User: The target is an addiction module antitoxin from Cyanobacteriota, possibly one domain of it, and the binder is a nanobody.

Target: MIEVRFTLPFIRRLKSLTKRYRKIQSDIQPIIEQLQNGNLIGDQISGLDFPIFKVRAKNSDIPTGKSGGYRVIYQVVSPELILLLLIYAKSDQTDVSLDEIKDAIGKA

Starting design: QVQLVESGGGLVQVGGSLRLSCVVSGSVFDLSNVGWYRQAPGKRREMVADIASDGSIKYAGSVKGRFTISRDNAKKTSYLQMNNVKPEDTGVYYCRLKFLVNYWGQGTQVTVSS

A model of the two together, with the target as the first chain:
């Protein structure tokens, strides 16, 4: 089992999204379970010094399907530790910048 | 990271009362559902009560009207008030926090004696 930790930037974004989307935690749960099992799902983001991944999650509170879902940004810190850095809804934000990721790492 | 510590278990007479507490560490309590489960020897762990982050409550039929679940978000604590206890209430009581995935406490023993 890999430890999955939740950073303050991630928690803050999750709190904001929870106000609009009641099912967000059930939508994200499968991602956490995959990561705990060692499955590094999603696509690695290039241009960073650390292994950082972006993974898509369904948003069950909207009708648009996977294109309107969430994005979770996570860092592989070690073979035994993953940090969840950020979460956003695609409808709020098309993508995440390298500067946002670096800022979240510094606050992690 | 997320840790749960149950307390308040012990010996209680049939018809008596006992209050269990679950203190949660970590910054996620307000986003979480908190529940109490129990396991008697030779039986599966079963839900007793659940209180969601929005305050909605569920009880197992066997405890409804006798047990009360509550939460105090400022103290990051859930309580299970057990009234009019029966021998069937004997078991290890586990706090469960649901934040994306389940987190479990170590359990606290409740023993109902005559």
């Amino acid at each position: 089992m890999i430890e999955v930790r939740f950073t303050l930037p991630f928690i803050r974004r999750l709190k904001s999204l929870t106000k609009r989307y009641r099912k967000i935690q059930s939508d994200i749960q499968p991602i956490i379970e995959q990561l705990q099992n060692g499955n590094l799902i999603g696509d690695q983001i290039s241009g960073l010094d650390f292994p950082i991944f972006k993974v898509r999650a369904k948003n069950s509170d909207i009708p648009t399907g996977k294109s309107g879902g969430y994005r979770v940004i996570y860092q592989v810190v070690s073979p035994e530790l993953i940090l969840l850095l950020l979460i956003y809804a695609k409808s709020d934000q098309t993508d995440v910048s390298l500067d946002e990721i670096k800022d979240a790492i510094g606050k992690a | 990271q997320v840790q749960l510590v149950e307390s308040g278990g012990g010996l209680v007479q049939v018809g008596g009362s006992l209050r269990l507490s679950c203190v949660v560490s970590g910054s996620v309590f307000d986003l979480s559902n908190v529940g109490w489960y129990r396991q008697a020897p030779g039986k599966r762990r079963e839900m007793v009560a659940d209180i969601a982050s929005d305050g909605s409550i569920k009880y197992a039929g066997s405890v409804k009207g006798r047990f009360t679940i509550s939460r105090d978000n400022a103290k990051k604590t859930s309580y299970l008030q057990m009234n009019n206890v029966k021998p069937e209430d004997t078991g290890v009581y586990y706090c469960r926090l649901k934040f994306l995935v389940n987190y479990w406490g170590q359990g606290t023993q409740v023993t109902v004696s005559s």

How does this design sit?

Advisor: It rests on a mostly helical patch. In CDR1, V28 contacts target I11, while L31 lies against target L14, K15 and T18. In CDR3, F99, L100 and V101 cover a largely hydrophobic surface that includes target F6 and I32. The backbones of binder L31 and L100 hydrogen-bond to target Q25. Numbering is sequential along each chain, not by an antibody scheme. All structures and binding effects here are computed, not measured.

User: With this as the template, what does K98H+F99I+Y103N do? K98 hydrogen-bonds to target Q29, F99 contacts target F6, L14 and Q25, and Y103 grazes target F6.

Advisor: The variant is strongly disfavored by the calculation. No reliable pose emerges, and the three changes cannot be judged separately.

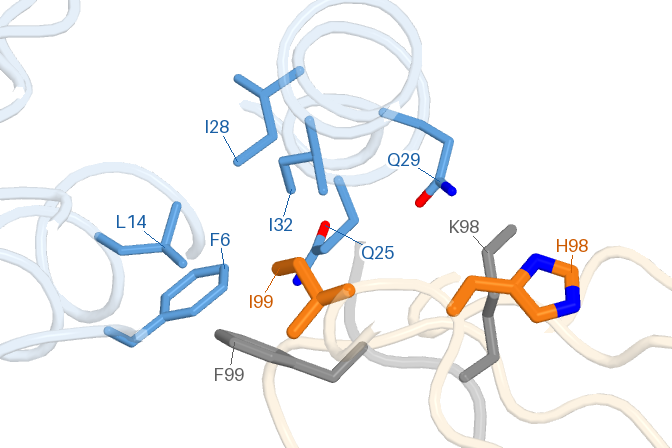
F99I and K98H near target F6, L14, Q25 and Q29, with old side chains gray, new ones orange and target residues blue. Dashes in these pictures mark polar contacts in a single prediction; the text goes by what most predictions agree on, which may be fewer bonds.

User: What about L100F? The leucine touches target F6, F10, Q25, I28 and I32.

Advisor: The modelled interface improves, so this becomes the template. F100 keeps those contacts and adds target L14. The larger ring probably fills the hydrophobic hollow more completely.

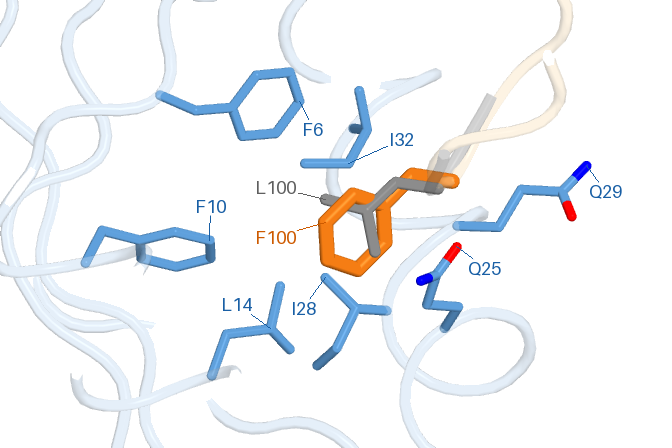
L100F among target F6, F10, L14, Q25, I28 and I32.

User: And Y103N alone, where the tyrosine only brushes target F6?

Advisor: It is predicted to diminish binding sharply. N103 has no lasting target contact. Binder F100 trades target F10 for Q29, and binder V101 leaves target I32. These small shifts hardly explain so large an effect.

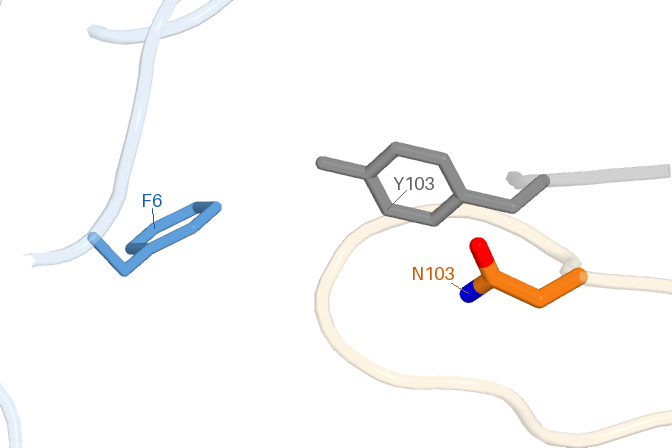
Y103N beside target F6.

User: F99Y adds a hydroxyl to the ring lying against target F6, L14 and Q25. What happens?

Advisor: This is expected to be a much weaker binder, with no dependable pose. The hydroxyl may be too bulky or too polar for that spot.

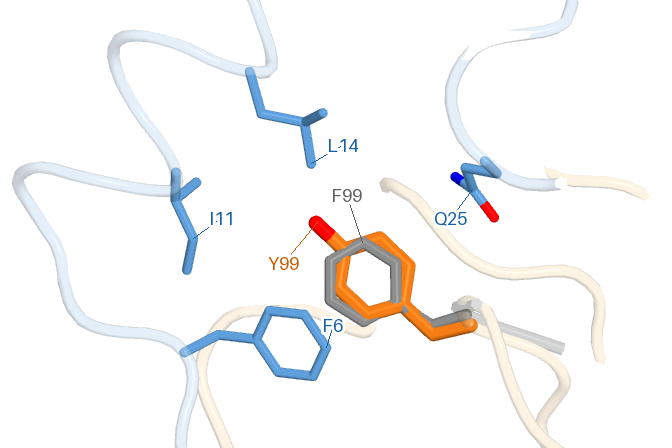
F99Y with target F6, I11, L14 and Q25.

User: How does F100S fare? That ring contacts target F6, F10, L14, Q25, I28 and I32.

Advisor: The change is predicted to destabilize the complex severely, and no convincing placement is found. Serine presumably leaves the hydrophobic hollow empty.

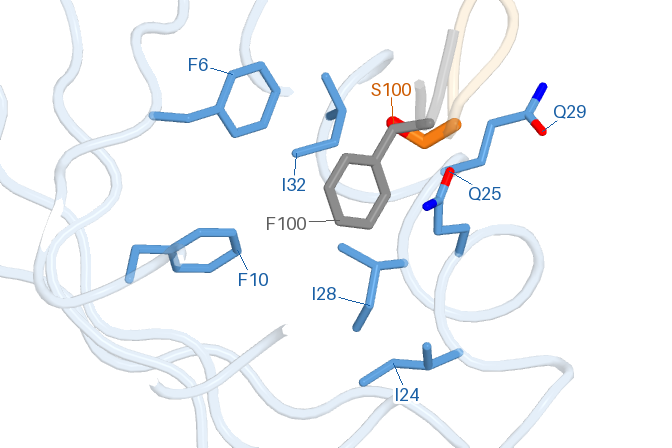
F100S laid onto the template's pose, amid target F6, F10, I28 and I32.

User: What if Y103E replaces the tyrosine that skims target F6?

Advisor: The calculation heavily disfavors it and settles on no clear pose. As with asparagine, the cost exceeds what that light contact suggests. Perhaps the tyrosine supports CDR3 itself.

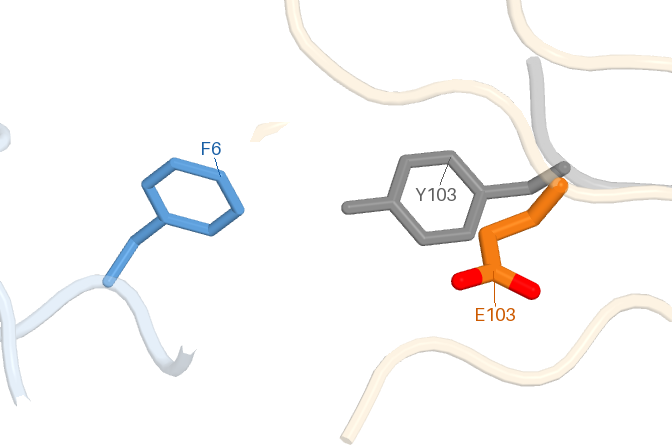
Y103E laid onto the template's pose, near target F6.

User: Consider S27R+L31F+F99L. S27 grazes target L8 and I11, L31 contacts target L14, K15 and Q25, and F99 meets target F6, L14 and Q25.

Advisor: Predicted binding falls steeply. Without a trustworthy pose, the loss cannot be traced to one change.

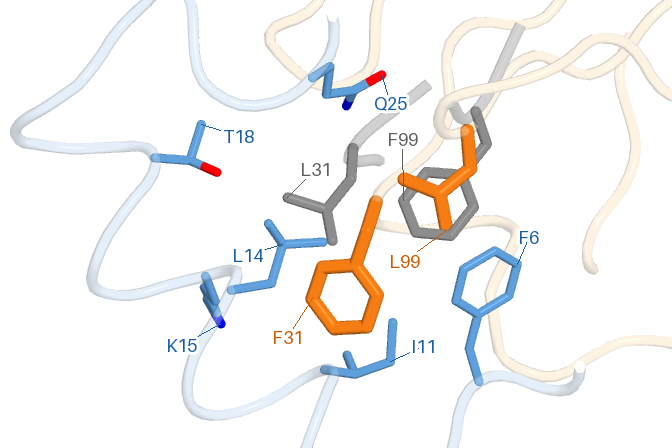
L31F and F99L near target F6, L14, K15 and Q25.

User: And L31I+F99Y+Y103L? L31 and F99 both touch target L14 and Q25, while Y103 lightly meets target F6.

Advisor: The modelled interface deteriorates badly, leaving the pose uncertain. F99Y does that alone, so this says little about the other two changes.

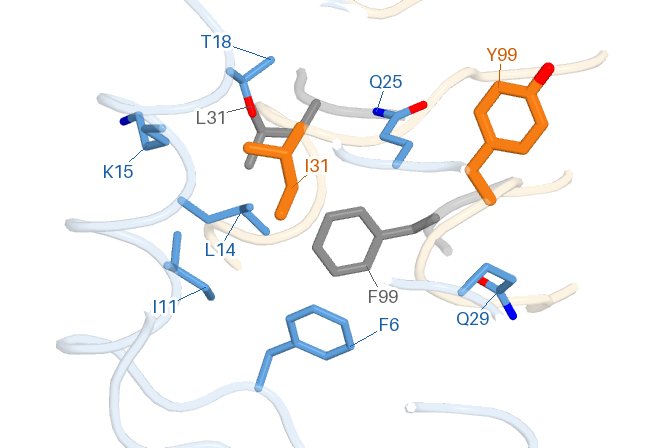
L31I and F99Y with target F6, L14, K15 and Q25.

User: What of K98Y+F99G+Y103W? K98 now just brushes target Q25 and Q29, F99 rests on target F6, L14 and Q25, and Y103 skims target F6.

Advisor: The variant is expected to be a weaker binder, and its pose shifts. Y98 has no persistent contact, G99 grazes target Q25 and Q29, and W103 grazes target V4 and Q36. Binder V28 moves from target I11 to F6, and binder F100 loses its hydrogen bond to target Q25. The rearrangement may partly offset the missing ring at 99.

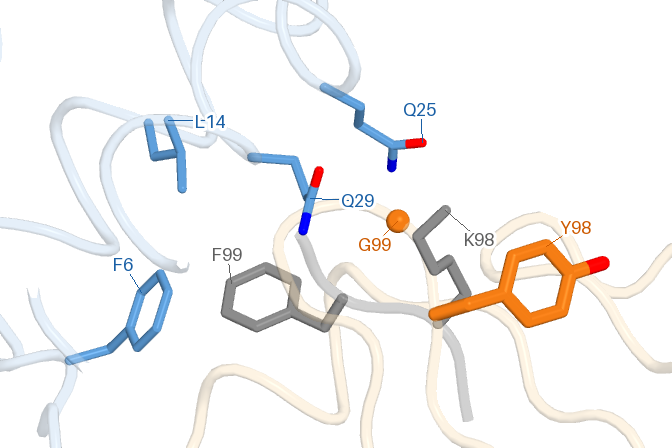
F99G and K98Y beside target F6, L14, Q25 and Q29.

User: What does F99L do alone, at the same site against target F6, L14 and Q25?

Advisor: It is predicted to diminish binding. L99 retains only target Q25, although binder L31 picks up target I11. Leucine seems too small to bridge target F6 and L14.

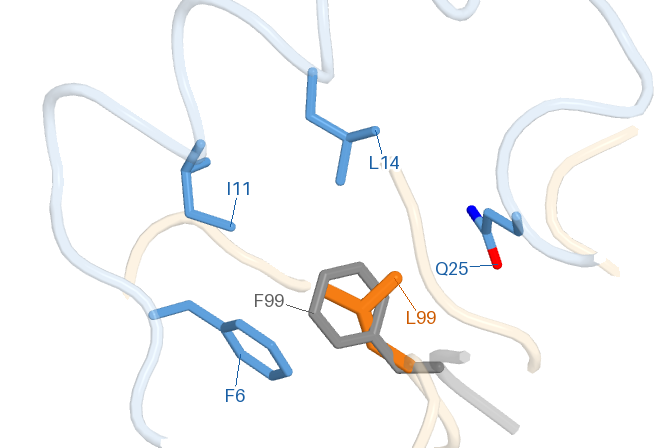
F99L with target F6, I11, L14 and Q25.

User: How about S27T+F99M+F100V? S27 lightly touches target L8 and I11, and the two rings share target F6, L14 and Q25.

Advisor: The calculation disfavors this by a wide margin and offers no firm pose. Losing both rings is a plausible cause, though no change is isolated.

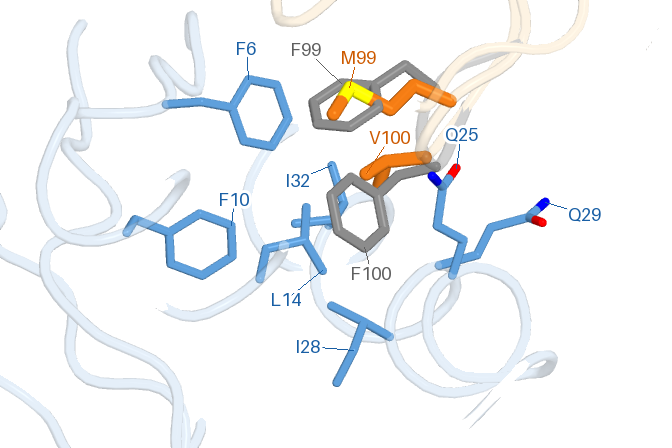
F100V and F99M laid onto the template's pose, near target F6, L14, I28 and I32.

User: What happens with V28S? The valine sits against target I11.

Advisor: This is predicted to boost binding, and it becomes the template. S28 only grazes target I11, but binder F99 now reaches that residue. Binder L31 gains target T18, and the backbone of binder S27 hydrogen-bonds to target K15. Binder F100 loses target F10 and switches its backbone hydrogen bond from target Q25 to Q29, while V101 eases off target I32. Removing the branched valine may let the loops settle differently.

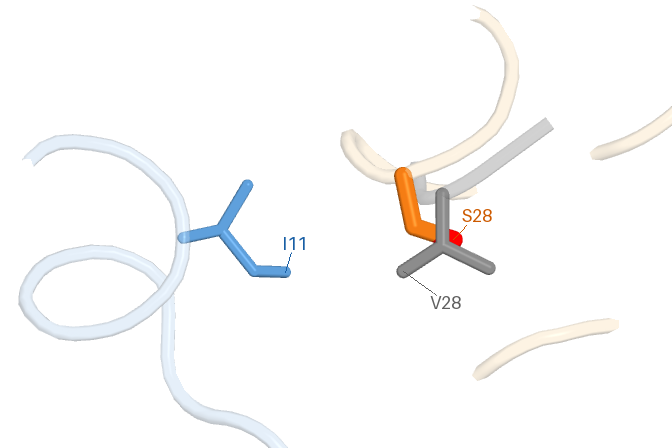
V28S beside target I11.

User: And L31V+F100L+V101G? L31 contacts target L14, K15, T18 and Q25, F100 spans the hollow between target F6 and I32, and V101 brushes target I32 and Q36.

Advisor: A far weaker binder is expected, with no credible pose. Three side chains shrink together, so their effects cannot be separated.

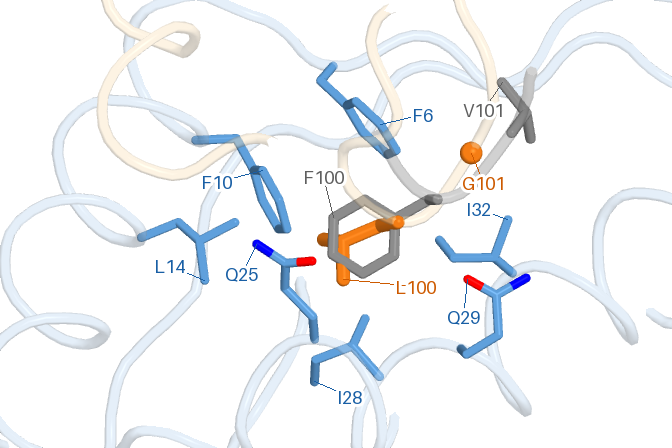
F100L and V101G near target F6, I28, Q29 and I32.

User: What about just L31V, replacing the leucine on target L14, K15 and T18?

Advisor: The modelled interface deteriorates greatly. V31 keeps target K15 and its backbone hydrogen bond to target Q25, but loses target L14 and T18. The links from binder S27 to target K15 and binder F99 to target I11 also vanish. Valine appears too short to anchor CDR1.

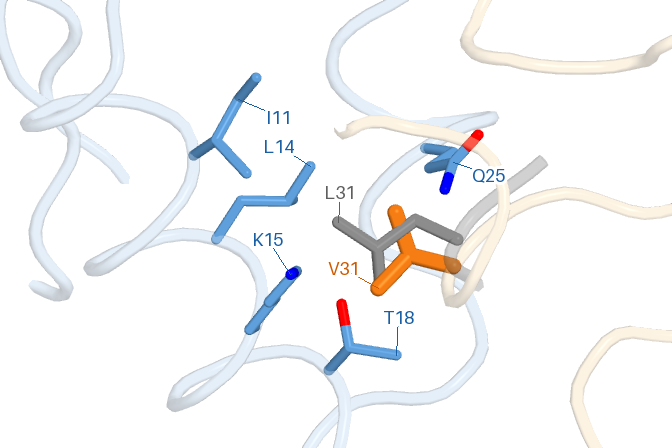
L31V with target L14, K15, T18 and Q25.

User: How does S28M+S56T+K98R fare? S28 grazes target I11, while K98 and S56, in CDR2, have no consistent target contact.

Advisor: The combination is predicted to stabilize the complex and is carried forward as the template. M28 lies against target I11, R98 brushes target Q29, and T56 still makes no steady contact. Flexible methionine may cover target I11 without valine's crowding, but no variant isolates its contribution.

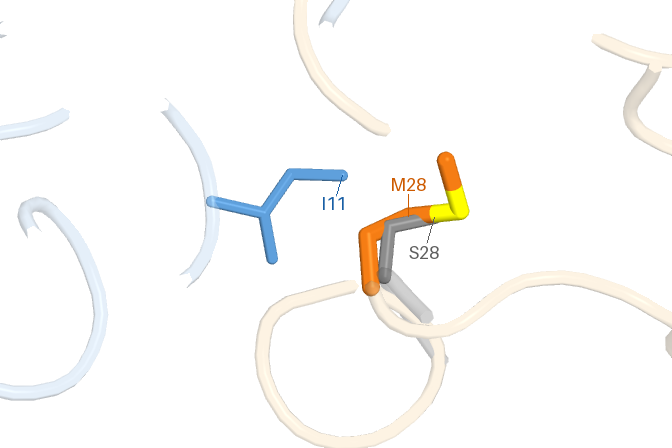
S28M beside target I11.

User: What does F100I do? The ring contacts target F6, L14, Q25, I28, Q29 and I32.

Advisor: It is disfavored by the calculation. I100 loses target L14, and its backbone bonds to target Q25 instead of Q29. Binder F99 leaves target I11, although binder R98 gains a hydrogen bond to target Q29 and binder V101 regains target I32. Like leucine, isoleucine apparently lacks the ring's reach.

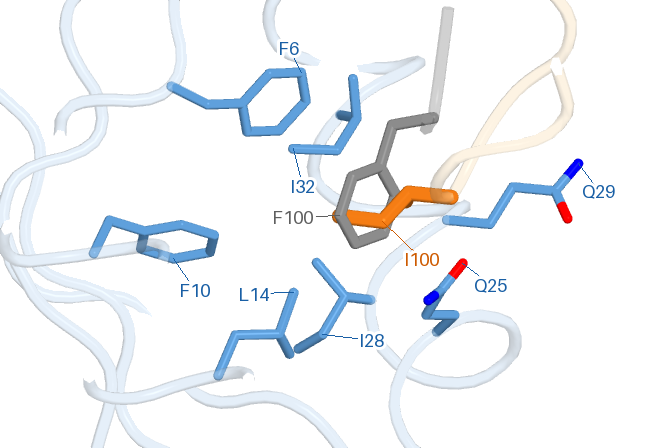
F100I among target F6, L14, Q25, I28, Q29 and I32.

User: Which design comes out best?

Advisor: The one carrying V28M+S56T+K98R+L100F relative to the start. It is expected to be a much stronger binder, and its interface is confidently modelled.

Final design: QVQLVESGGGLVQVGGSLRLSCVVSGSMFDLSNVGWYRQAPGKRREMVADIASDGTIKYAGSVKGRFTISRDNAKKTSYLQMNNVKPEDTGVYYCRLRFFVNYWGQGTQVTVSS

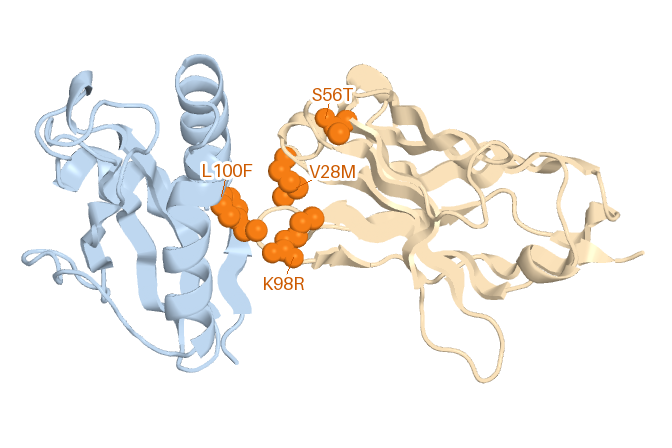
The whole final complex, with the target pale blue, the binder pale orange and side chains that differ from the start as orange spheres.

User: So what does this target want from a binder?

Advisor: The predictions favor three hydrophobic anchors. Binder F99 covers target F6, I11 and L14. Binder F100 fills the hollow lined by target F6, L14, I28 and I32. Binder L31 reaches target L14, K15 and T18.

Around them, the backbones of binder S27, L31 and F100 hydrogen-bond to target K15, Q25 and Q29 respectively, and binder D30 forms a salt bridge with target K15. At binder position 28, serine is favored over valine, and methionine suits it alongside T56 and R98.

The calculations argue against smaller side chains at the three anchors, a hydroxyl on the ring at 99, and asparagine or glutamate in place of binder Y103, however little that tyrosine touches the target.